Interviewer: The target is an ester cyclase from Pseudonocardiaceae: MSEENIELVRFVTEEGLNKGNLGFINDVFADDYEVHTAGLQLPKGPTAFKMAVEFWKRAFPDFTCGIQEMFAAGDLVGLRFRTTGTHTGPLMWMPPTHGTFVVEGVDLHRVRDGKVTESWISDDFPRILFELGIVEEPKPPVGAGGPPQGVAIPEAKAS

The starting nanobody, numbered sequentially rather than by an antibody scheme, is: DVQLQESGGGSVQAGGSLTLSCTASGLIYPPWKMGWYRQAPGKERELIATITYYGSAKYKDSVQGRFIITRDNTGDNTKSTVTLQMNRLKPEDTAVYYCNTKKRYRDPDTWGQGTRVTVSS

In silico complex, binder last:
């Protein structure tokens, strides 16, 4: 059971998310499948996965979720991953920047009766926006309770 | 459409062995699970073995330990090959054998011709 559950989450990640194959989604996702992700409300059912894949692939056709670690505990499968992509398509209302990102994340998936029934997705979307240069990353104030001085000061940069 | 071609059936004495083969072609996407089914005369088709895309196998109790399912997803998403090695065959194993994808809650809509296995006492 636990090994097959890990295999199922791997299959969905590699064949669905990475390769864009969506023909199997009704065989592997529950009809009442729920996806929990920050700031988005997706419909219940396998369509939620399709919409998520299309969201990522539209902005980042080379989007890849690299599986780093997986484990199972009961009906839950934990997945640590590293995502990569090149911003060559529109990201919501934002035009392509042609930048790249490499960010880490974790997901939890519930698997019951051989189907994915629920997912909690942590894709670190703000980090992606920082790496693409769309949003400026907040920096801690210098000297305001920060680490001891000895941290390298950013060098003057070319333009 | 998916096309299923089973082969390797025949007649064998009890205690003998046969190897069945199946090619599923016309696949647009790789199926998560493949299975071997069988249908004895006058009986319903039954699922006897399944295998995941990554090779994890499960068996109905009546064939556990005697049958071995394997799967080869050659690097082309349009084709999948599944094999059933049947050992220590019994007259009760007499049936037409079919391969197919394993659907979530119902049998697949399309079936191959199957391959007939007859086991004599």
């Amino acid at each position: 059971m636990s090994e097959e559950n890990i295999e199922l989450v791997r299959f969905v990640t590699e064949e669905g998310l990475n390769k864009g194959n969506l023909g199997f989604i009704n065989d592997v996702f529950a009809d009442d499948y729920e996806v929990h992700t920050a700031g988005l409300q997706l419909p219940k059912g396998p369509t939620a996965f399709k919409m998520a894949v299309e969201f990522w692939k539209r902005a980042f056709p080379d989007f890849t979720c690299g599986i780093q670690e997986m484990f199972a505990a009961g009906d839950l499968v934990g997945l640590r991953f590293r995502t990569t992509g090149t911003h060559t398509g529109p990201l919501m209302w934002m035009p392509p920047t042609h930048g790249t990102f490499v960010v880490e994340g974790v997901d939890l998936h519930r698997v019951r009766d051989g189907k994915v029934t629920e997912s909690w997705i942590s894709d670190d979307f703000p980090r992606i926006l920082f790496e693409l240069g769309i949003v400026e990353e907040p920096k801690p104030p210098v000297g305001a309770g920060g680490p001891p001085q000895g941290v390298a000061i950013p060098e003057a940069k070319a333009s | 459409d998916v096309q299923l071609q089973e082969s390797g059936g025949g007649s064998v004495q009890a205690g003998g062995s046969l190897t069945l083969s199946c090619t599923a072609s016309g696949l647009i996407y790789p199926p998560w699970k493949m299975g071997w089914y069988r249908q004895a005369p006058g009986k319903e088709r039954e699922l006897i073995a399944t295998i995941t895309y990554y090779g994890s196998a499960k068996y109905k109790d009546s064939v556990q330990g005697r049958f071995i399912i394997t799967r080869d997803n050659t690097g082309d998403n349009t084709k999948s090959t599944v094999t059933l090695q049947m050992n220590r065959l019994k007259p009760e194993d007499t049936a037409v054998y079919y391969c197919n994808t394993k659907k979530r809650y119902r049998d697949p809509d399309t079936w191959g011709q199957g391959t007939r296995v007859t086991v004599s006492s």

Designer: Every structure here, and every gain, loss or tie, is computed rather than measured.

Interviewer: S56R changes a serine in the binder's CDR2 that hydrogen-bonds to target E7. Is it likely to hurt the interaction?

Designer: Yes, it is predicted to hurt. The arginine lies against target E3, E4 and E7 and forms salt bridges with E3 and E7. Those contacts look favorable and don't explain the decline, though immobilizing a long side chain may cost more than exposed salt bridges return. The starting design remains the current lead.

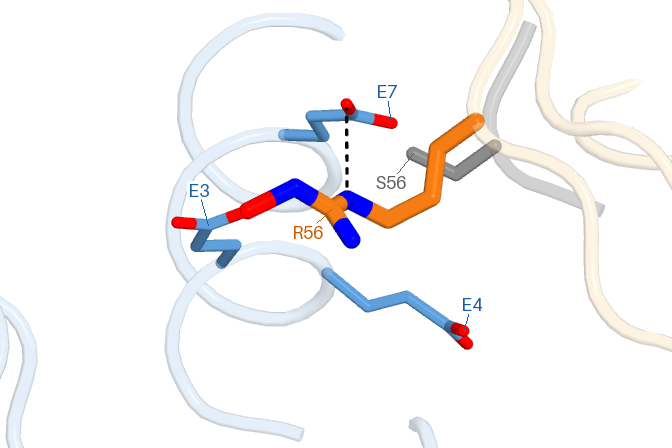
S56R near target E3, E4 and E7, with the old side chain gray, the new one orange and target residues blue. Here and below, any dashes link polar atoms that lie close in one sampled model; the text goes by what most predictions agree on, which may be fewer bonds.

Interviewer: P30K and W32Y are in CDR1, where the proline rests on target E15 and the tryptophan on E7, L8, F11 and V28. Is this variant an improvement or a regression?

Designer: A large predicted regression, with no reliable placement on the target. Losing either the proline's rigidity or the tryptophan's broad surface could be responsible.

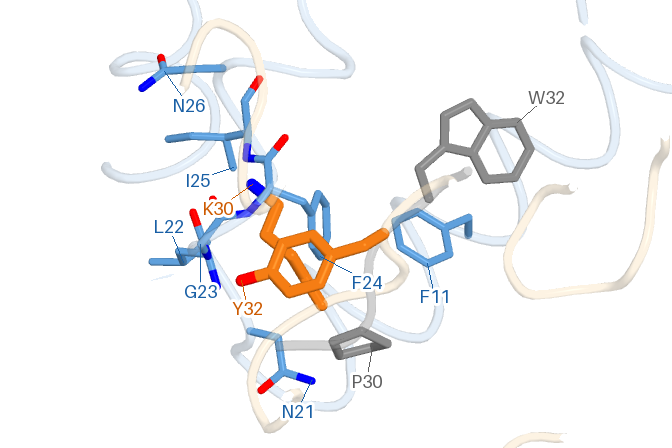
P30K and W32Y, overlaid on the earlier pose, near target F11 and N21 through N26.

Interviewer: Binder T52, in CDR2, sits against target E4 and hydrogen-bonds to E7. Does T52D strengthen the binder's hold?

Designer: No, predicted binding gets far weaker, and the pose becomes uncertain. Aspartate probably suffers repulsion from those glutamates, and it has no hydroxyl to donate a hydrogen bond.

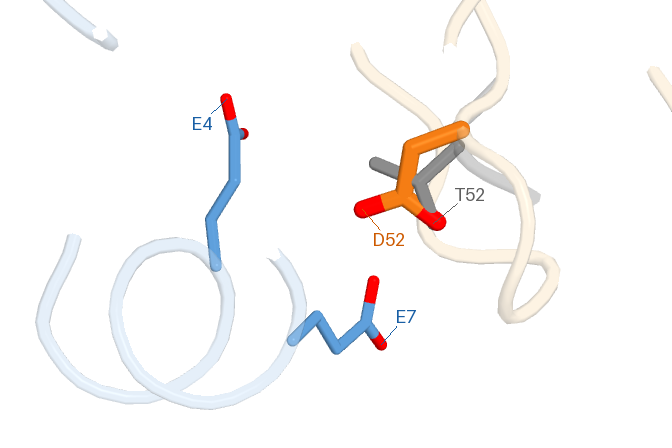
T52D, overlaid on the earlier pose, beside target E4 and E7.

Interviewer: W32V alone replaces the tryptophan covering target E7, L8, F11 and V28. How well does this variant bind?

Designer: Far less well, by the prediction, and no clear binding arrangement emerges. Valine is hydrophobic too, but probably too small to span this largely nonpolar patch.

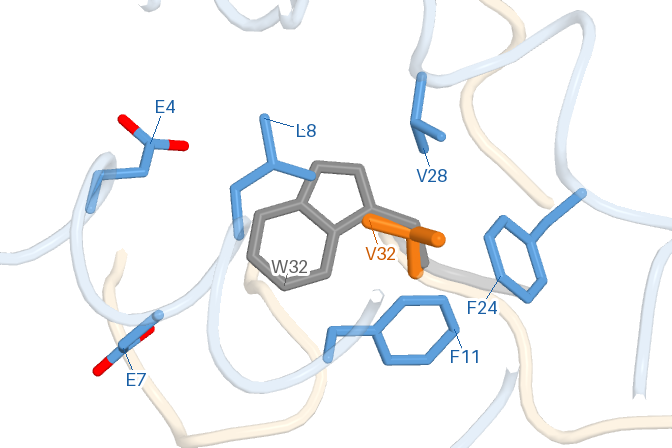
W32V with target E7, L8, F11, F24 and V28.

Interviewer: T52F replaces the threonine at target E4 and E7, while Y54E replaces a CDR2 tyrosine lying on E7, R10 and F11. Upgrade or downgrade?

Designer: A steep computed downgrade, without a trustworthy pose. Phenylalanine may crowd the target helix, while glutamate gives up aromatic packing and brings negative charge near target E7. Their effects can't be separated.

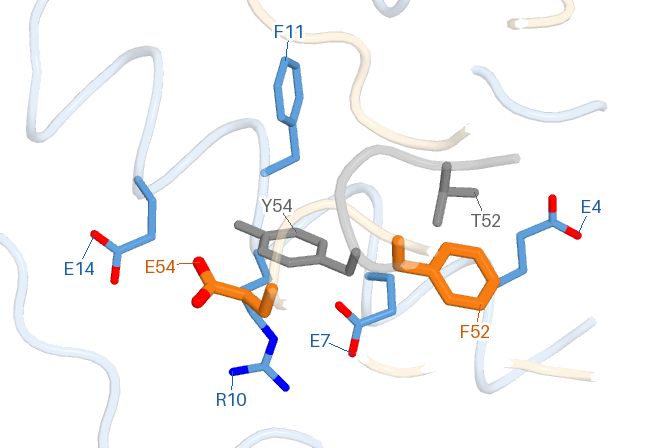
T52F and Y54E with target E4, E7, R10, F11 and E14.

Interviewer: K103L and R104S are in CDR3. Binder K103 grazes target D27. Binder R104 hydrogen-bonds to the target's N26 backbone, contacts D27 and K115, and forms a salt bridge with D31. Does binding improve?

Designer: Yes, predicted binding improves, and this variant becomes the current lead. The leucine makes no lasting contact and the serine only brushes target D27, but binder Y29 gains a hydrogen bond to D27. Removing positive charge beside target K115 may outweigh the lost salt bridge, although neither swap can take the credit alone.

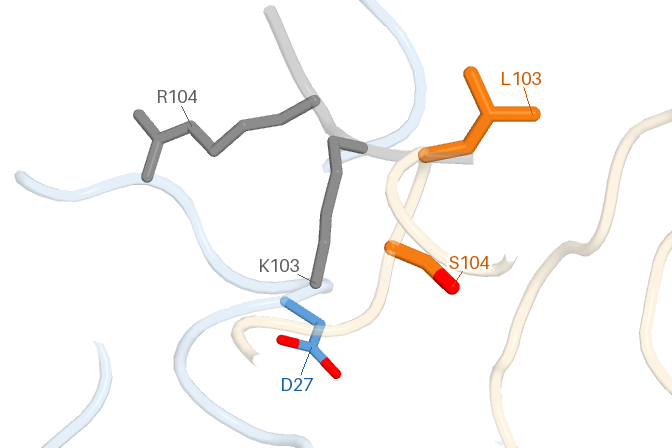
K103L and R104S near target D27, with the old binder overlaid on the new pose.

Interviewer: T52I and Y54F change the threonine bonded to target E7 and the tyrosine on E7, R10 and F11. Are they likely to hurt?

Designer: Yes, they are expected to hurt badly, leaving the binder's position unresolved. Both swaps look modest, but each removes a hydroxyl. Losing the threonine's hydrogen bond is one plausible cause.

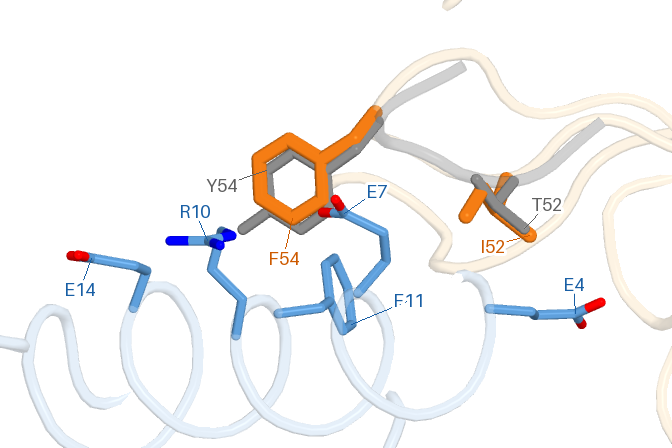
T52I and Y54F with target E4, E7, R10, F11 and E14.

Interviewer: In the current lead, CDR2's Y53 rests on target F11 and hydrogen-bonds to E15, while binder S104 skims target D27. Is Y53G with S104T an improvement or a regression?

Designer: A large regression in modelled binding, with no dependable pose. Glycine removes the ring from target F11 and may loosen the loop, though the threonine could also contribute.

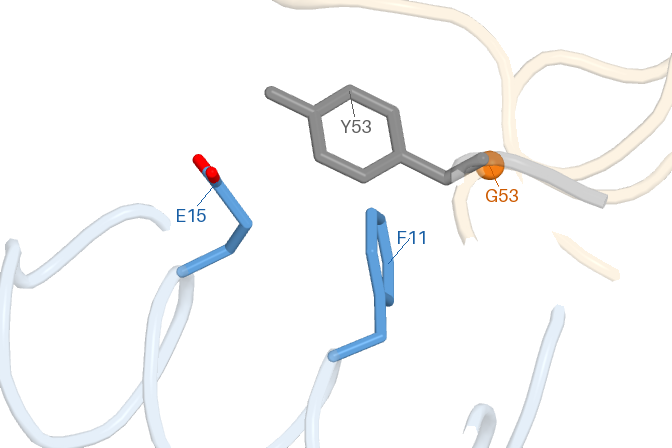
Y53G, overlaid on the earlier pose, near target F11 and E15.

Interviewer: W32M replaces the tryptophan on the patch around target L8 and F11. S56H accompanies it, replacing a serine now hydrogen-bonded to target E3 and E7. Do they strengthen the hold?

Designer: No, the predicted hold is far weaker, and the new contacts can't be assigned. Flexible methionine probably substitutes poorly for a broad, flat ring, consistent with the other swaps there. Histidine's share is unknown.

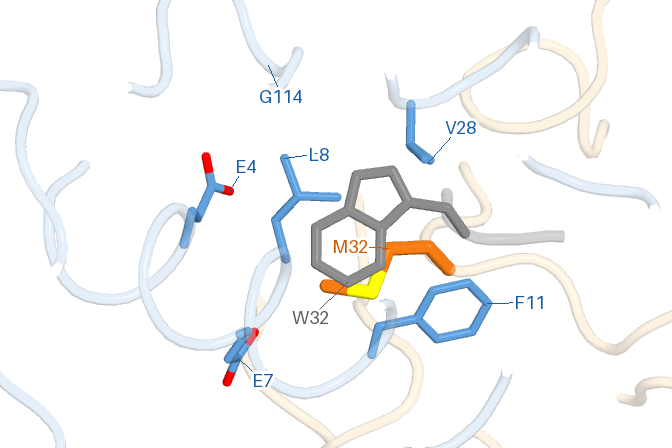
W32M with target E7, L8, F11, V28 and G114.

Interviewer: CDR1's Y29 contacts target G23, F24 and D27, hydrogen-bonding to D27 and the G23 backbone. CDR3's R106 hydrogen-bonds to target N26 and D27, close to the positive K115. After Y29F with R106Q, how well does it bind?

Designer: Less well than the current lead, the prediction says. Phenylalanine still lies on target G23 and F24 but loses the hydrogen bonds, and glutamine makes no persistent contact. Lost polar contacts at either position may outweigh any relief from charge repulsion.

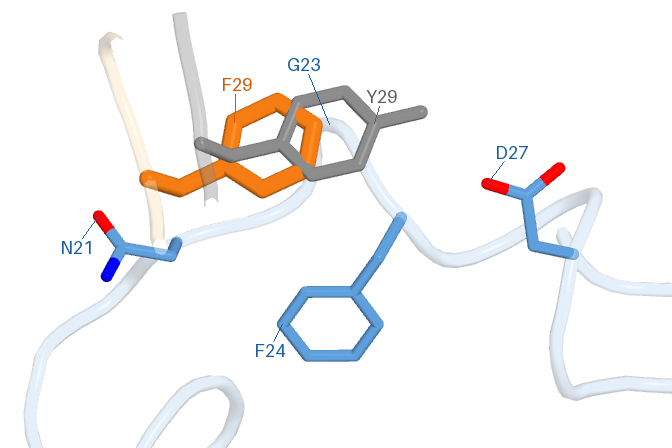
Y29F with target N21, G23, F24 and D27.

Interviewer: I28L changes a CDR1 residue with no regular target contact, and Y105G a CDR3 tyrosine that just reaches target D27. Upgrade or downgrade?

Designer: A predicted upgrade, so both swaps join the current lead. Neither new residue keeps contact with the target. Elsewhere, binder Y54 gains a hydrogen bond to the target's F11 backbone, and binder K102 forms a salt bridge with target D27, which loses its bond to binder Y29. The loops may be settling differently, through either swap or both.

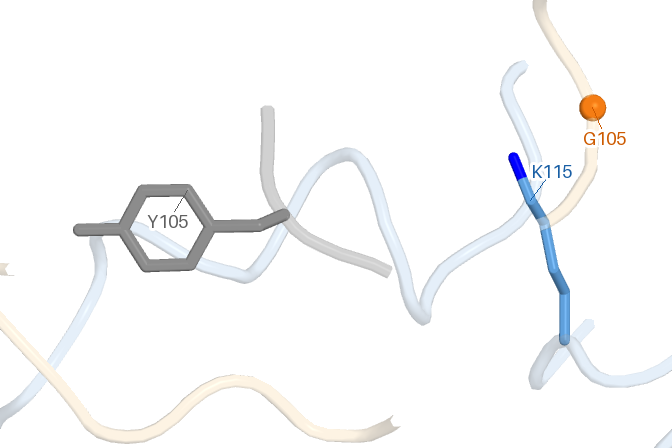
Y105G near target K115, with the old binder overlaid on the new pose.

Interviewer: Binder Y29 now lies on target N21 and G23 and hydrogen-bonds to the G23 backbone. Does Y29R improve binding?

Designer: No, computed binding declines. Arginine keeps only the contact with target N21. An aromatic ring probably fits this loop better than a flexible, charged chain.

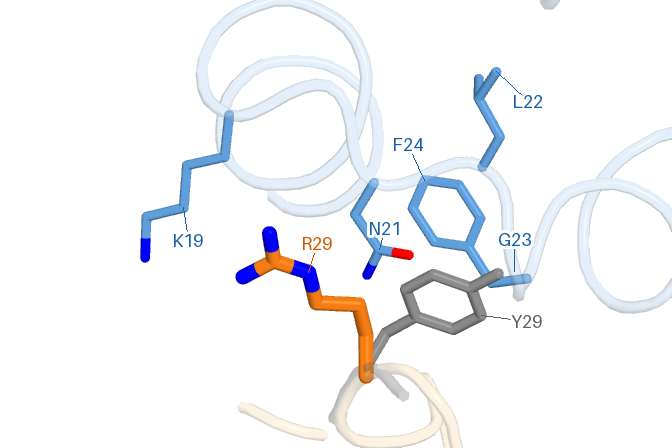
Y29R with target K19, N21, L22, G23 and F24.

Interviewer: Y53W enlarges the ring on target F11, and G105S changes a glycine with no stable target contact. Is the pair likely to hurt?

Designer: Yes, it is predicted to. Tryptophan still meets target F11, serine stays out of steady contact, and binder P30 gains contact with target N21. These contacts don't explain the loss.

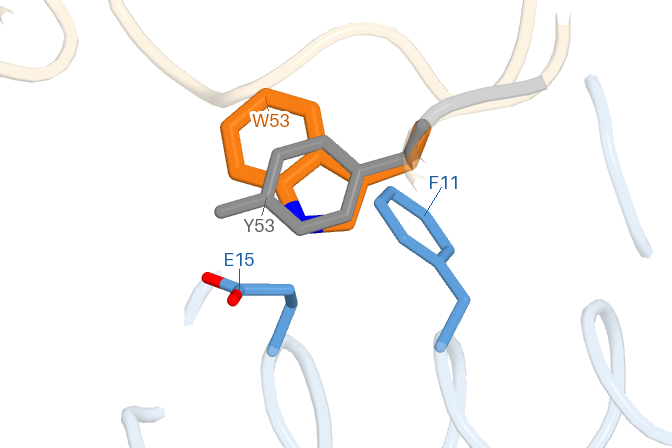
Y53W with target F11 and E15.

Interviewer: P31L replaces a CDR1 proline in marginal contact with target F11. Improvement or regression?

Designer: A predicted improvement, and it joins the current lead. Leucine also only grazes F11, but binder P30 now meets target N21 and F24, and binder Y53 rests against target E15. Binder Y29 loses its hydrogen bond to target G23. Removing proline's backbone constraint may let the neighboring residues fit more closely.

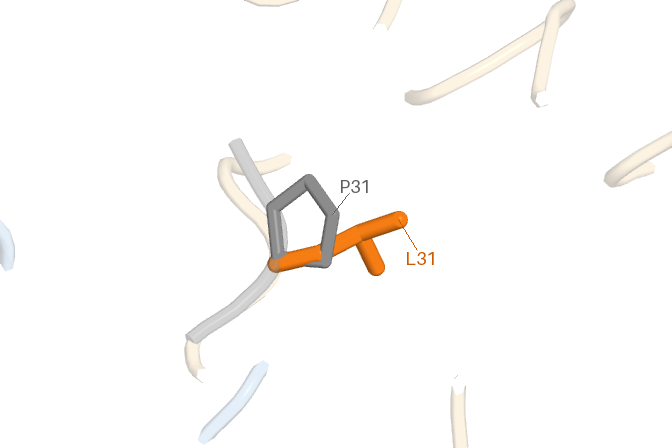
P31L, with no target residue close enough to be drawn.

Interviewer: Y53F removes the hydroxyl from the ring on target F11 and E15. Does it strengthen the hold?

Designer: No, predicted binding stays roughly where it is. Phenylalanine keeps the same contacts, suggesting that the ring matters more than the hydroxyl. The current lead retains tyrosine.

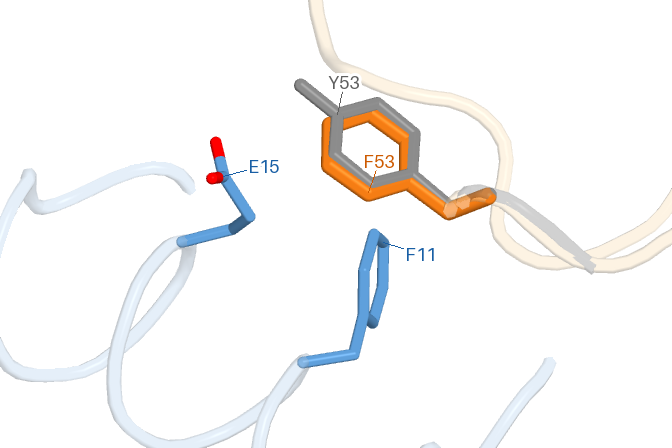
Y53F with target F11 and E15.

Interviewer: T52Y replaces the threonine that touches target E4 and hydrogen-bonds to E7. How well does this variant bind?

Designer: It is expected to bind far less well. Tyrosine contacts and hydrogen-bonds to target E4, but the bond to E7 is gone. Binder K33 also loses its salt bridge to E4, and binder Y54 its bond to the target's F11 backbone. The bulky ring probably displaces its neighbors.

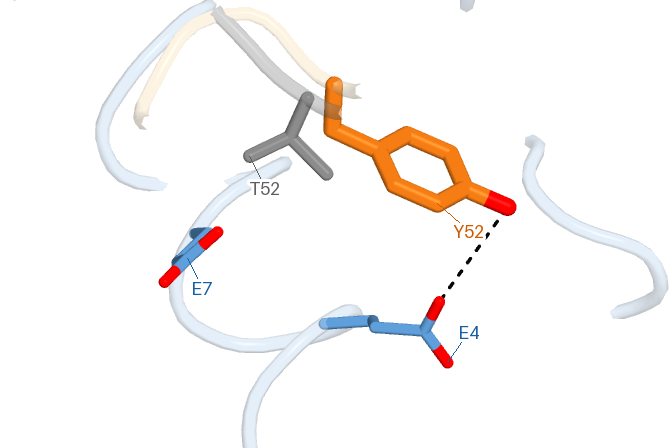
T52Y with target E4 and E7.

Interviewer: Which design is best overall?

Designer: The one carrying I28L, P31L, K103L, R104S and Y105G. It is predicted to bind far better than the start, with a confidently modelled interface: DVQLQESGGGSVQAGGSLTLSCTASGLLYPLWKMGWYRQAPGKERELIATITYYGSAKYKDSVQGRFIITRDNTGDNTKSTVTLQMNRLKPEDTAVYYCNTKLSGRDPDTWGQGTRVTVSS

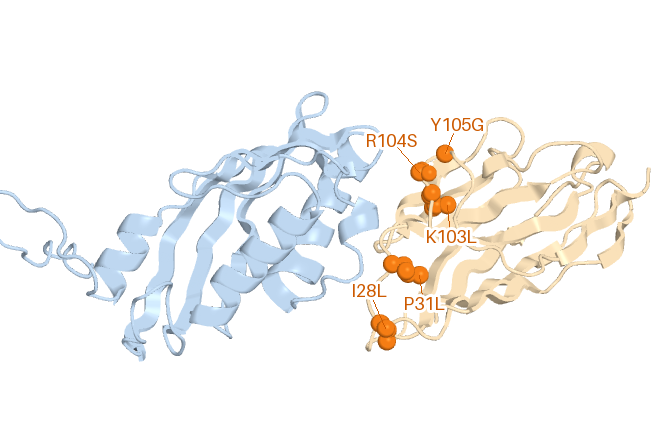
The final complex, with the target pale blue, the binder pale orange and side chains that differ from the start as orange spheres.

Interviewer: What does this target want from a binder?

Designer: The predictions favor aromatic cover around target F11: tryptophan at binder position 32, tyrosine or phenylalanine at 53, and tyrosine at 54, though 54 is never changed alone. Binder Y29 and P30 cover the loop around target G23 and F24.

At the acidic helix, they favor the binder's small hydroxyl residues T52 and S56 bonding to target E7, with binder K33 and K58 pairing with target E4. Binder K102 similarly pairs with target D27.

They disfavor shrinking binder W32, putting bulk or negative charge at 52, and placing arginine at 29 or 56. The predicted gains come from keeping that core and changing the CDR1 and CDR3 residues around it, where the new side chains make little contact themselves but may help their neighbors fit.